# Mutating an antibody Fv against bacterial glutaredoxin

The target is a bacterial glutaredoxin, a small protein that uses glutathione to reduce disulfides. The site spans several loops and neighboring helices, with exposed aromatic, polar and charged side chains.

Target sequence: MPPVVIYTTAWCPYCIRAKQLLQRKGVDFQEIACDGKPELRAELARKAGSTTVPQIWIGETHVGGCDDLHALERAGKLDALLSA

Starting Fv, heavy and light chains: VH: EVKLLESGGGLVQPGGSQKLSCAASGFTDNYFWMSWVRQAPGKGLEWIGEINEDGTTTNYTPSLKDKFIISRDNAKNTLYLQMSKVRSEDTALYYCARPDESGRYYWGQGTTLTVSS VL: DIVMTQAAFSNPVTLGTSASISCRSSKSFSDSLALKLLYWYLQKPGQSPQLLIYQLSKRASGVPDRFSSSGSGTDFTLRISRVEAEDVGVYYCAQALDLPHTFGGGTKLEIK

Here is the predicted structure of the unmutated complex.
């Protein structure tokens, strides 16, 4: 299973919804909390092209946010990405 | 001083339009979701909708989706609510709200829209 | 839409005693992450709402420890120990589990 990383803030329901989906898939994800850390928002701008949260990587693949993660699941593509 | 200040309320005729503003000042991090919530006189709180950090995603209460448009201008640190086709049941105190990075949650004082013929 | 149901009034309480405010959801908060999407707000007379509890049980900054919250499934309780006069107001539960986000109808805390 490739490493899974999610950038979050504490006051973000969509971060929680994204984590719920990953948890249902049995993923042991690494969470990077951005609260009070503007350098992490700047990192997101460089790596993701966006400062919004959540932001999710599966291995080297930038999935995007909560909606993007759920779109992969609805398309039946999330399991394959988690198995690569 | 951290502050949210709503404005743009007032008296509007049924079927009319109005644009509300919410000016945010004093926040150290402006990349947070912001929300509109309203409260009709003597009633509880009703979530209107929200907008994400860069304005690319909005979500609405479904009955309001075709009447209300939420937008933001991050250069001005201002949230907007464009209302159209207003009816008497849209009479309410309109609040904006957002969190900060330390777990505090801020509400403005609200601005009152009155829809009356 | 998830309906959050609250009684409109609490039983009147004597200052210094405990009060409980219940909230029932039409949809189960089915796991520990879902439970983090339950919130409590207080609106004191003539004021804007203020966040009291987030993520089910975490007190917002500046909220005294006599406020606590618990629950699971569909049933949630805000508990106020040693009620003070400043606690008078309307208490709302809220959910961000599904869109649209919704508030309960509010429960007015009354002092005898």
């Amino acid at each position: 299973m490739p490493p899974v990383v999610i950038y979050t803030t504490a006051w973000c329901p969509y971060c929680i919804r994204a984590k719920q989906l990953l948890q249902r898939k049995g993923v042991d994800f690494q969470e990077i909390a951005c609260d009070g850390k503007p350098e992490l928002r700047a990192e997101l701008a460089r790596k993701a092209g966006s400062t919004t949260v959540p932001q999710i990587w599966i291995g080297e693949t930038h999935v995007g946010g909560c909606d993007d993660l759920h779109a992969l699941e609805r398309a039946g593509k999330l399991d394959a990405l988690l198995s690569a | 001083e951290v502050k949210l200040l709503e404005s743009g309320g007032g008296l509007v005729q049924p079927g009319g339009s109005q644009k509300l503003s919410c000016a945010a000042s004093g926040f150290t991090d402006n990349y947070f979701w912001m929300s509109w919530v309203r409260q009709a006189p003597g009633k509880g709180l009703e979530w209107i909708g929200e907008i994400n950090e860069d304005g690319t995603t909005t979500n609405y209460t479904p009955s309001l989706k075709d009447k209300f448009i939420i937008s933001r201008d991050n250069a001005k640190n201002t949230l907007y609510l464009q209302m159209s086709k207003v009816r008497s049941e849209d009479t309410a105190l309109y609040y904006c709200a957002r969190p900060d990075e330390s777990g505090r949650y801020y509400w403005g004082q609200g601005t009152t829209l009155t829809v009356s013929s | 839409d998830i309906v959050m149901t609250q009684a409109a009034f609490s039983n009147p309480v004597t200052l210094g005693t405990s009060a409980s405010i219940s909230c029932r959801s039409s949809k189960s908060f089915s796991d520990s992450l879902a439970l983090k999407l339950l919130y409590w707000y207080l609106q004191k007379p003539g004021q804007s709402p203020q966040l009291l509890i987030y993520q089910l049980s975490k007190r917002a900054s500046g909220v005294p420890d006599r406020f606590s919250s618990s629950g699971s499934g569909t049933d949630f309780t805000l508990r106020i120990s040693r009620v003070e006069a400043e606690d008078v107001g309307v208490y709302y539960c809220a959910q961000a589990l599904d869109l649209p986000h919704t508030f309960g109808g509010g429960t007015k805390l009354e002092i005898k």

Residues marked heavy or light belong to the binder and are numbered sequentially along each chain. All structures and binding effects here are computed predictions, and none has been measured. Each mutant is made from, and compared with, the best design so far, called the working design.

## Heavy W33Y and light L37F

Heavy W33 in CDR-H1 rests against target Y14, and light L37 in CDR-L1 against target P13 and I16. What is the expected affinity change for heavy W33Y with light L37F?

A decrease, so the starting design stays. The mutant has no reliable binding pose. A smaller ring may cover target Y14 less well, or phenylalanine may crowd the helix, but the two effects cannot be separated.

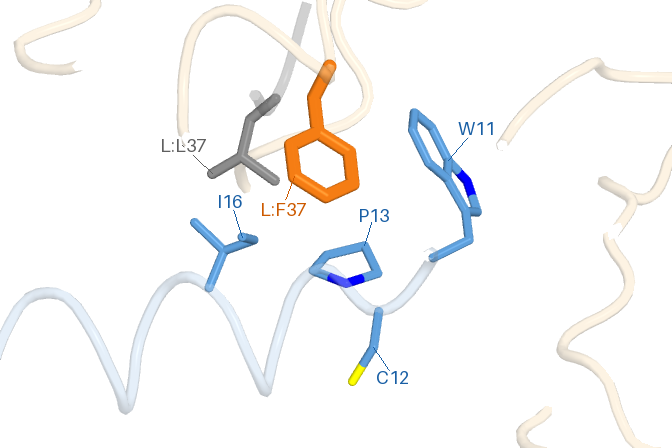
Light L37F near target W11, C12, P13 and I16, with the old side chain gray, the new one orange and target residues blue. In every panel, a dashed line is a polar contact in that particular model; the text follows the consensus of the predictions, so the two can differ.

## Heavy D29E

Heavy D29 in CDR-H1 only grazes target R41. How would binding shift if the binder took on heavy D29E?

It would probably not shift, and the mutation is left behind. The longer acid brushes target G36, K37 and P38, apparently too lightly to matter.

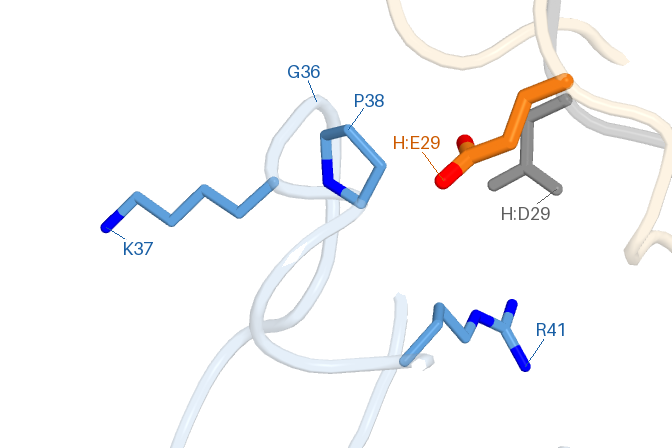
Heavy D29E with target G36, K37, P38 and R41.

## Light L33Y and light A34P

In CDR-L1, light L33 lies along target K19, Q20 and Q23, while light A34 just reaches target Q20. How is predicted binding affected by light L33Y with A34P?

Very negatively, and neither is kept. No dependable pose emerges. Proline restricts the backbone and could distort the loop, though the bulkier tyrosine could also be responsible.

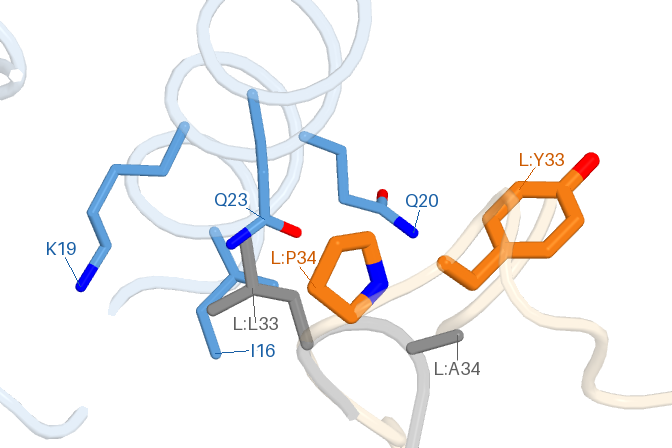
Light L33Y and A34P laid onto the earlier design's pose, with target I16, K19, Q20 and Q23.

## Light L33E

Light L33E puts an acid in place of the leucine lying against target K19, Q20 and Q23. Does it strengthen or weaken the modelled complex?

It does neither, so leucine stays. Glutamate keeps those contacts and hydrogen-bonds to target Q23, while light D31 settles against target Q20. The cost of partly removing a charge from water may cancel these gains.

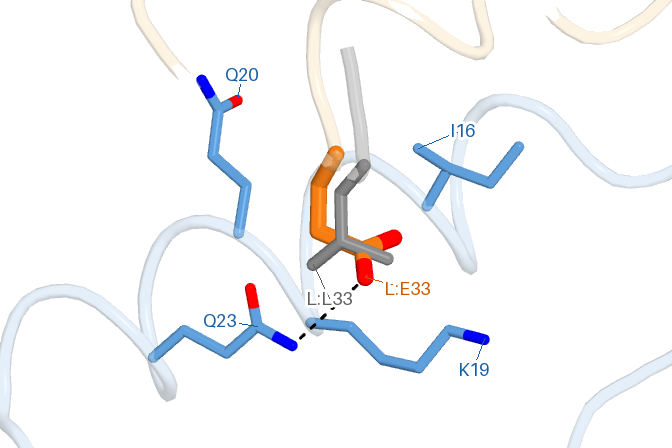
Light L33E with target I16, K19, Q20 and Q23.

## Light Y39R

Light Y39 in CDR-L1 sits against target W11. Would you expect light Y39R to destabilise the complex?

No, the complex is likely stabilised, and this mutant becomes the working design. Arginine still contacts target W11 and adds a hydrogen bond to its backbone. The long side chain probably helps by lying along the tryptophan while delivering a donor to the main chain.

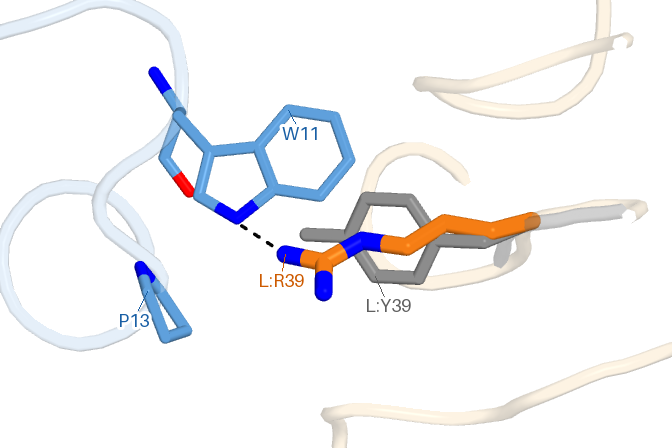
Light Y39R with target W11 and P13.

## Heavy Y105L and light R39Q

Heavy Y105 in CDR-H3 and light R39 both touch target W11, and the arginine also bonds to its backbone. In the model, does heavy Y105L with light R39Q tighten or loosen the complex?

It loosens the complex, so both mutations are dropped. Leucine still touches target W11, but glutamine makes no lasting target contact. Losing the backbone bond is a plausible cause, although losing the aromatic ring may contribute.

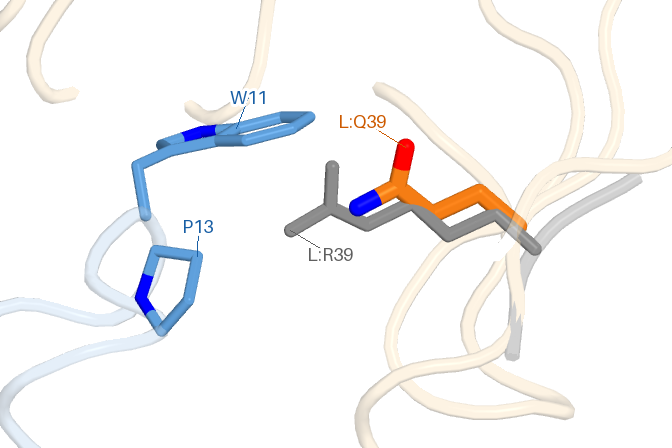
Light R39Q with target W11 and P13.

## Heavy E53I and light L99W

Heavy E53 in CDR-H2 forms a salt bridge with target R41, touches T52 and hydrogen-bonds to the V53 backbone. Light L99 in CDR-L3 skims target Y14 and R17. What affinity change is expected from heavy E53I with light L99W?

A large decrease, and the working design stands. The mutant cannot be placed with confidence. Isoleucine can make neither of glutamate's polar interactions, and tryptophan may be too bulky, so either could be at fault.

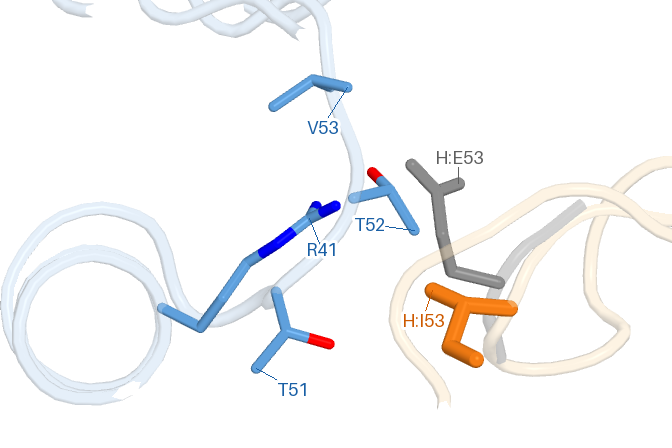
Heavy E53I laid onto the earlier design's pose, with target R41, T51, T52 and V53.

## Light Y54N

Light Y54, a framework residue, presses against target W11. How would binding shift with light Y54N?

It would likely weaken, so tyrosine stays. Asparagine still reaches target W11, but a small polar amide is presumably a poorer partner for the indole than a broad aromatic ring.

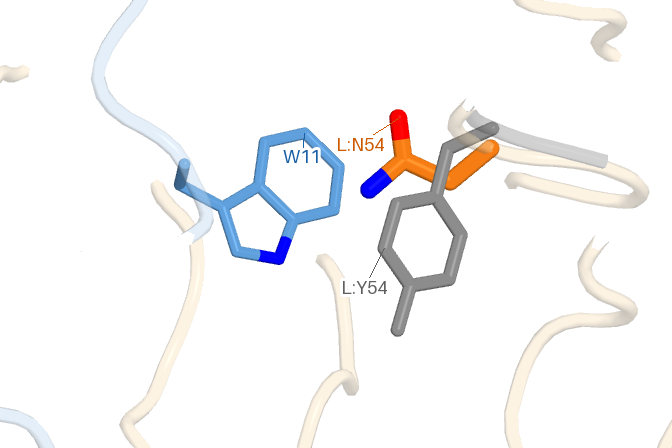
Light Y54N with target W11.

## Heavy W33Q and light L33D

Heavy W33 contacts target Y14, and light L33 contacts target K19, Q20 and Q23. How is computed binding affected by heavy W33Q with light L33D?

Very negatively, and the pair is discarded. There is no trustworthy pose to inspect. The earlier tolerance of glutamate at light 33 casts suspicion on the lost tryptophan, but the shorter aspartate may carry its own cost.

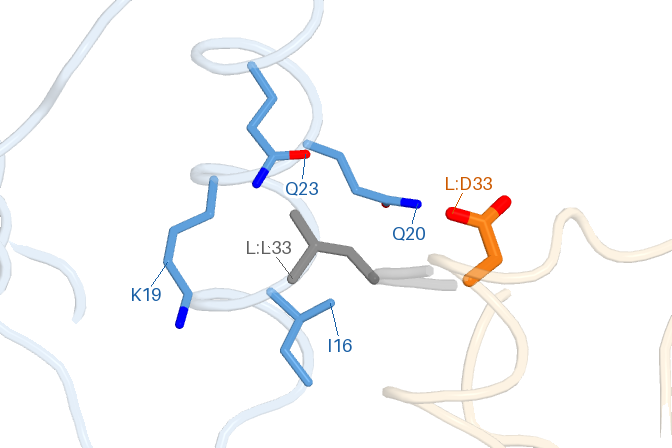
Light L33D laid onto the earlier design's pose, with target I16, K19, Q20 and Q23.

## Heavy P99G

Heavy P99 in CDR-H3 rests on target W11. Does heavy P99G strengthen or weaken the predicted complex?

It weakens it, and proline is retained. Glycine hardly reaches target W11, and light R39 and Q55 lose their hydrogen bonds to the backbones of target W11 and A10. Heavy D29 gains a salt bridge to target R41, and heavy F32 and D100 gain contacts with target W11, evidently without compensating. A more flexible loop may let the interface rearrange unfavorably.

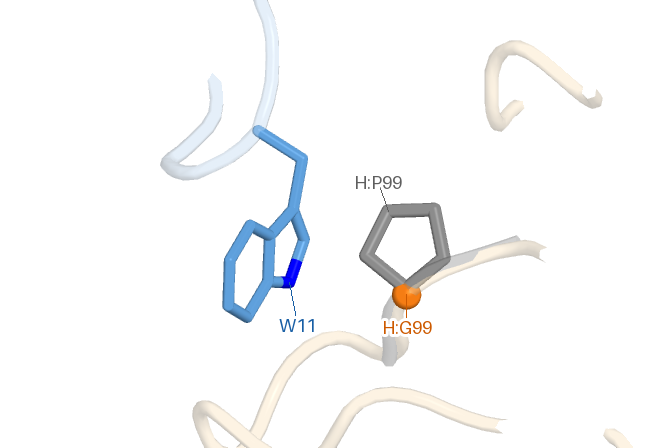
Heavy P99G with target W11.

## Heavy E101K

Heavy E101 in CDR-H3 lies against target D35 and G36. Would you expect the charge reversal heavy E101K to destabilise the complex?

Yes, the complex is likely destabilised severely, so the mutation is rejected. Despite the nearby acid of target D35, lysine merely grazes G36, and light R39 loses its bond to the target W11 backbone. A long, positive side chain seems to fit this loop poorly.

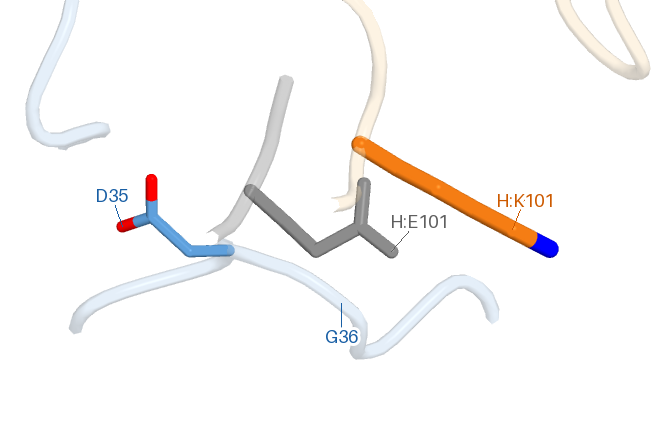
Heavy E101K with target D35 and G36.

## Heavy E101D

Heavy E101D keeps the charge but shortens the side chain that touches target D35 and G36. In the model, does it tighten or loosen the complex?

It tightens the complex and joins light Y39R in the working design. Aspartate keeps both contacts and adds a hydrogen bond to the target G36 backbone. Its shorter reach probably positions the carboxylate better.

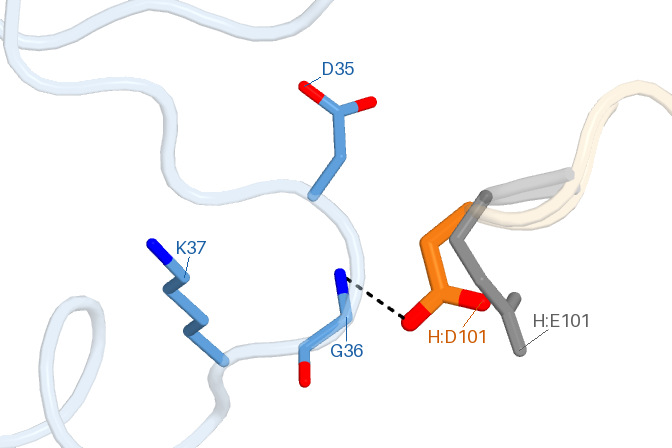
Heavy E101D with target D35, G36 and K37.

## Heavy N30D and heavy F32N

In CDR-H1, heavy N30 has no persistent target contact, and heavy F32 only brushes target T9 and R41. What is the expected affinity change for heavy N30D with F32N?

An increase, and both are carried forward. Heavy D30 now lies against target R41 and T51, contacts that heavy Y31 gives up, while heavy N32 skims target R41. Heavy D101 gains a salt bridge to target R41 and a backbone-to-backbone hydrogen bond with G36. Gathering acids around the arginine may explain the gain, but neither mutation can be credited alone.

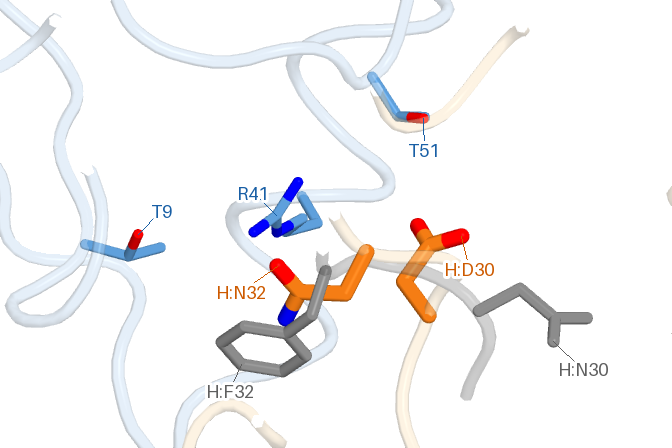
Heavy N30D and F32N with target T9, R41 and T51.

## Heavy N32F and light Y54N

Heavy N32 makes only glancing contact with target R41, and light Y54 leans on target W11. How would binding shift if the binder took on heavy N32F and light Y54N?

It would likely weaken sharply, so the working design is unchanged. Light N54 still touches target W11, but the restored phenylalanine finds no steady target partner. Heavy D101 rests against target G36 but loses its backbone bond there and its salt bridge to R41. Light Y54N was already unfavorable alone, and the reversion may add to the damage by disturbing CDR-H3.

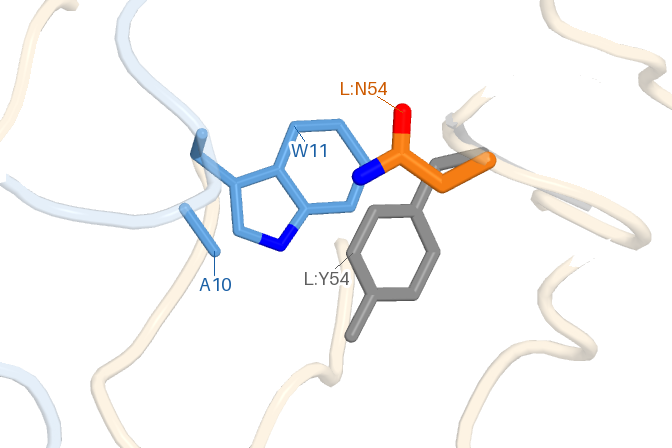
Light Y54N with target A10 and W11.

## Heavy D54E

Heavy D54 in CDR-H2 hydrogen-bonds to target S50 and touches T52. How is predicted binding affected by heavy D54E?

It isn't, really, so aspartate stays. Glutamate keeps those contacts and adds hydrogen bonds to target T51, including its backbone. The cost of ordering a longer side chain may offset them.

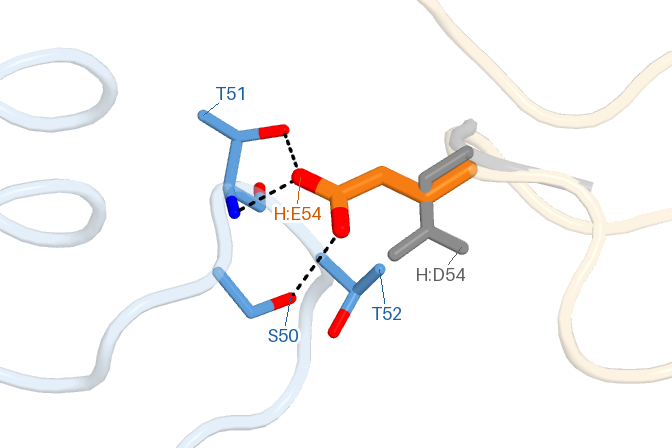
Heavy D54E with target S50, T51 and T52.

## The final design

The best design carries light Y39R and heavy N30D, F32N and E101D. It is predicted to bind far better than the start, and its interface is modelled with confidence.

Final sequences: VH: EVKLLESGGGLVQPGGSQKLSCAASGFTDDYNWMSWVRQAPGKGLEWIGEINEDGTTTNYTPSLKDKFIISRDNAKNTLYLQMSKVRSEDTALYYCARPDDSGRYYWGQGTTLTVSS VL: DIVMTQAAFSNPVTLGTSASISCRSSKSFSDSLALKLLRWYLQKPGQSPQLLIYQLSKRASGVPDRFSSSGSGTDFTLRISRVEAEDVGVYYCAQALDLPHTFGGGTKLEIK

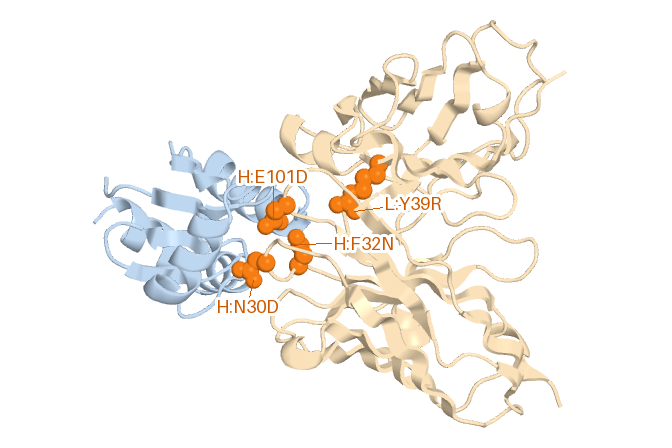
The whole final complex, with the target pale blue, the binder pale orange and side chains that differ from the start as orange spheres.

## What this target wants from a binder

The predictions favor enclosing target W11 with proline at heavy 99, an aromatic ring at light 54 and a backbone-bonding arginine at light 39, alongside heavy Y105 and light L51. Target Y14 meets heavy W33 and takes hydrogen bonds from heavy E50 and N59, while light L37 covers target P13 and I16. Support for keeping heavy W33, heavy Y105 and light L37 comes only from contacts and double mutants.

Around target R41, the favored design places acids at heavy 30, 53 and 101. Only the last is tested alone, and there aspartate does better than glutamate and lysine far worse.

The predictions argue against shrinking the rings around target W11, placing lysine at heavy 101, or pairing light L33Y with A34P or heavy E53I with light L99W. Glutamate at heavy 29, heavy 54 or light 33 brings no expected benefit, even where it adds hydrogen bonds.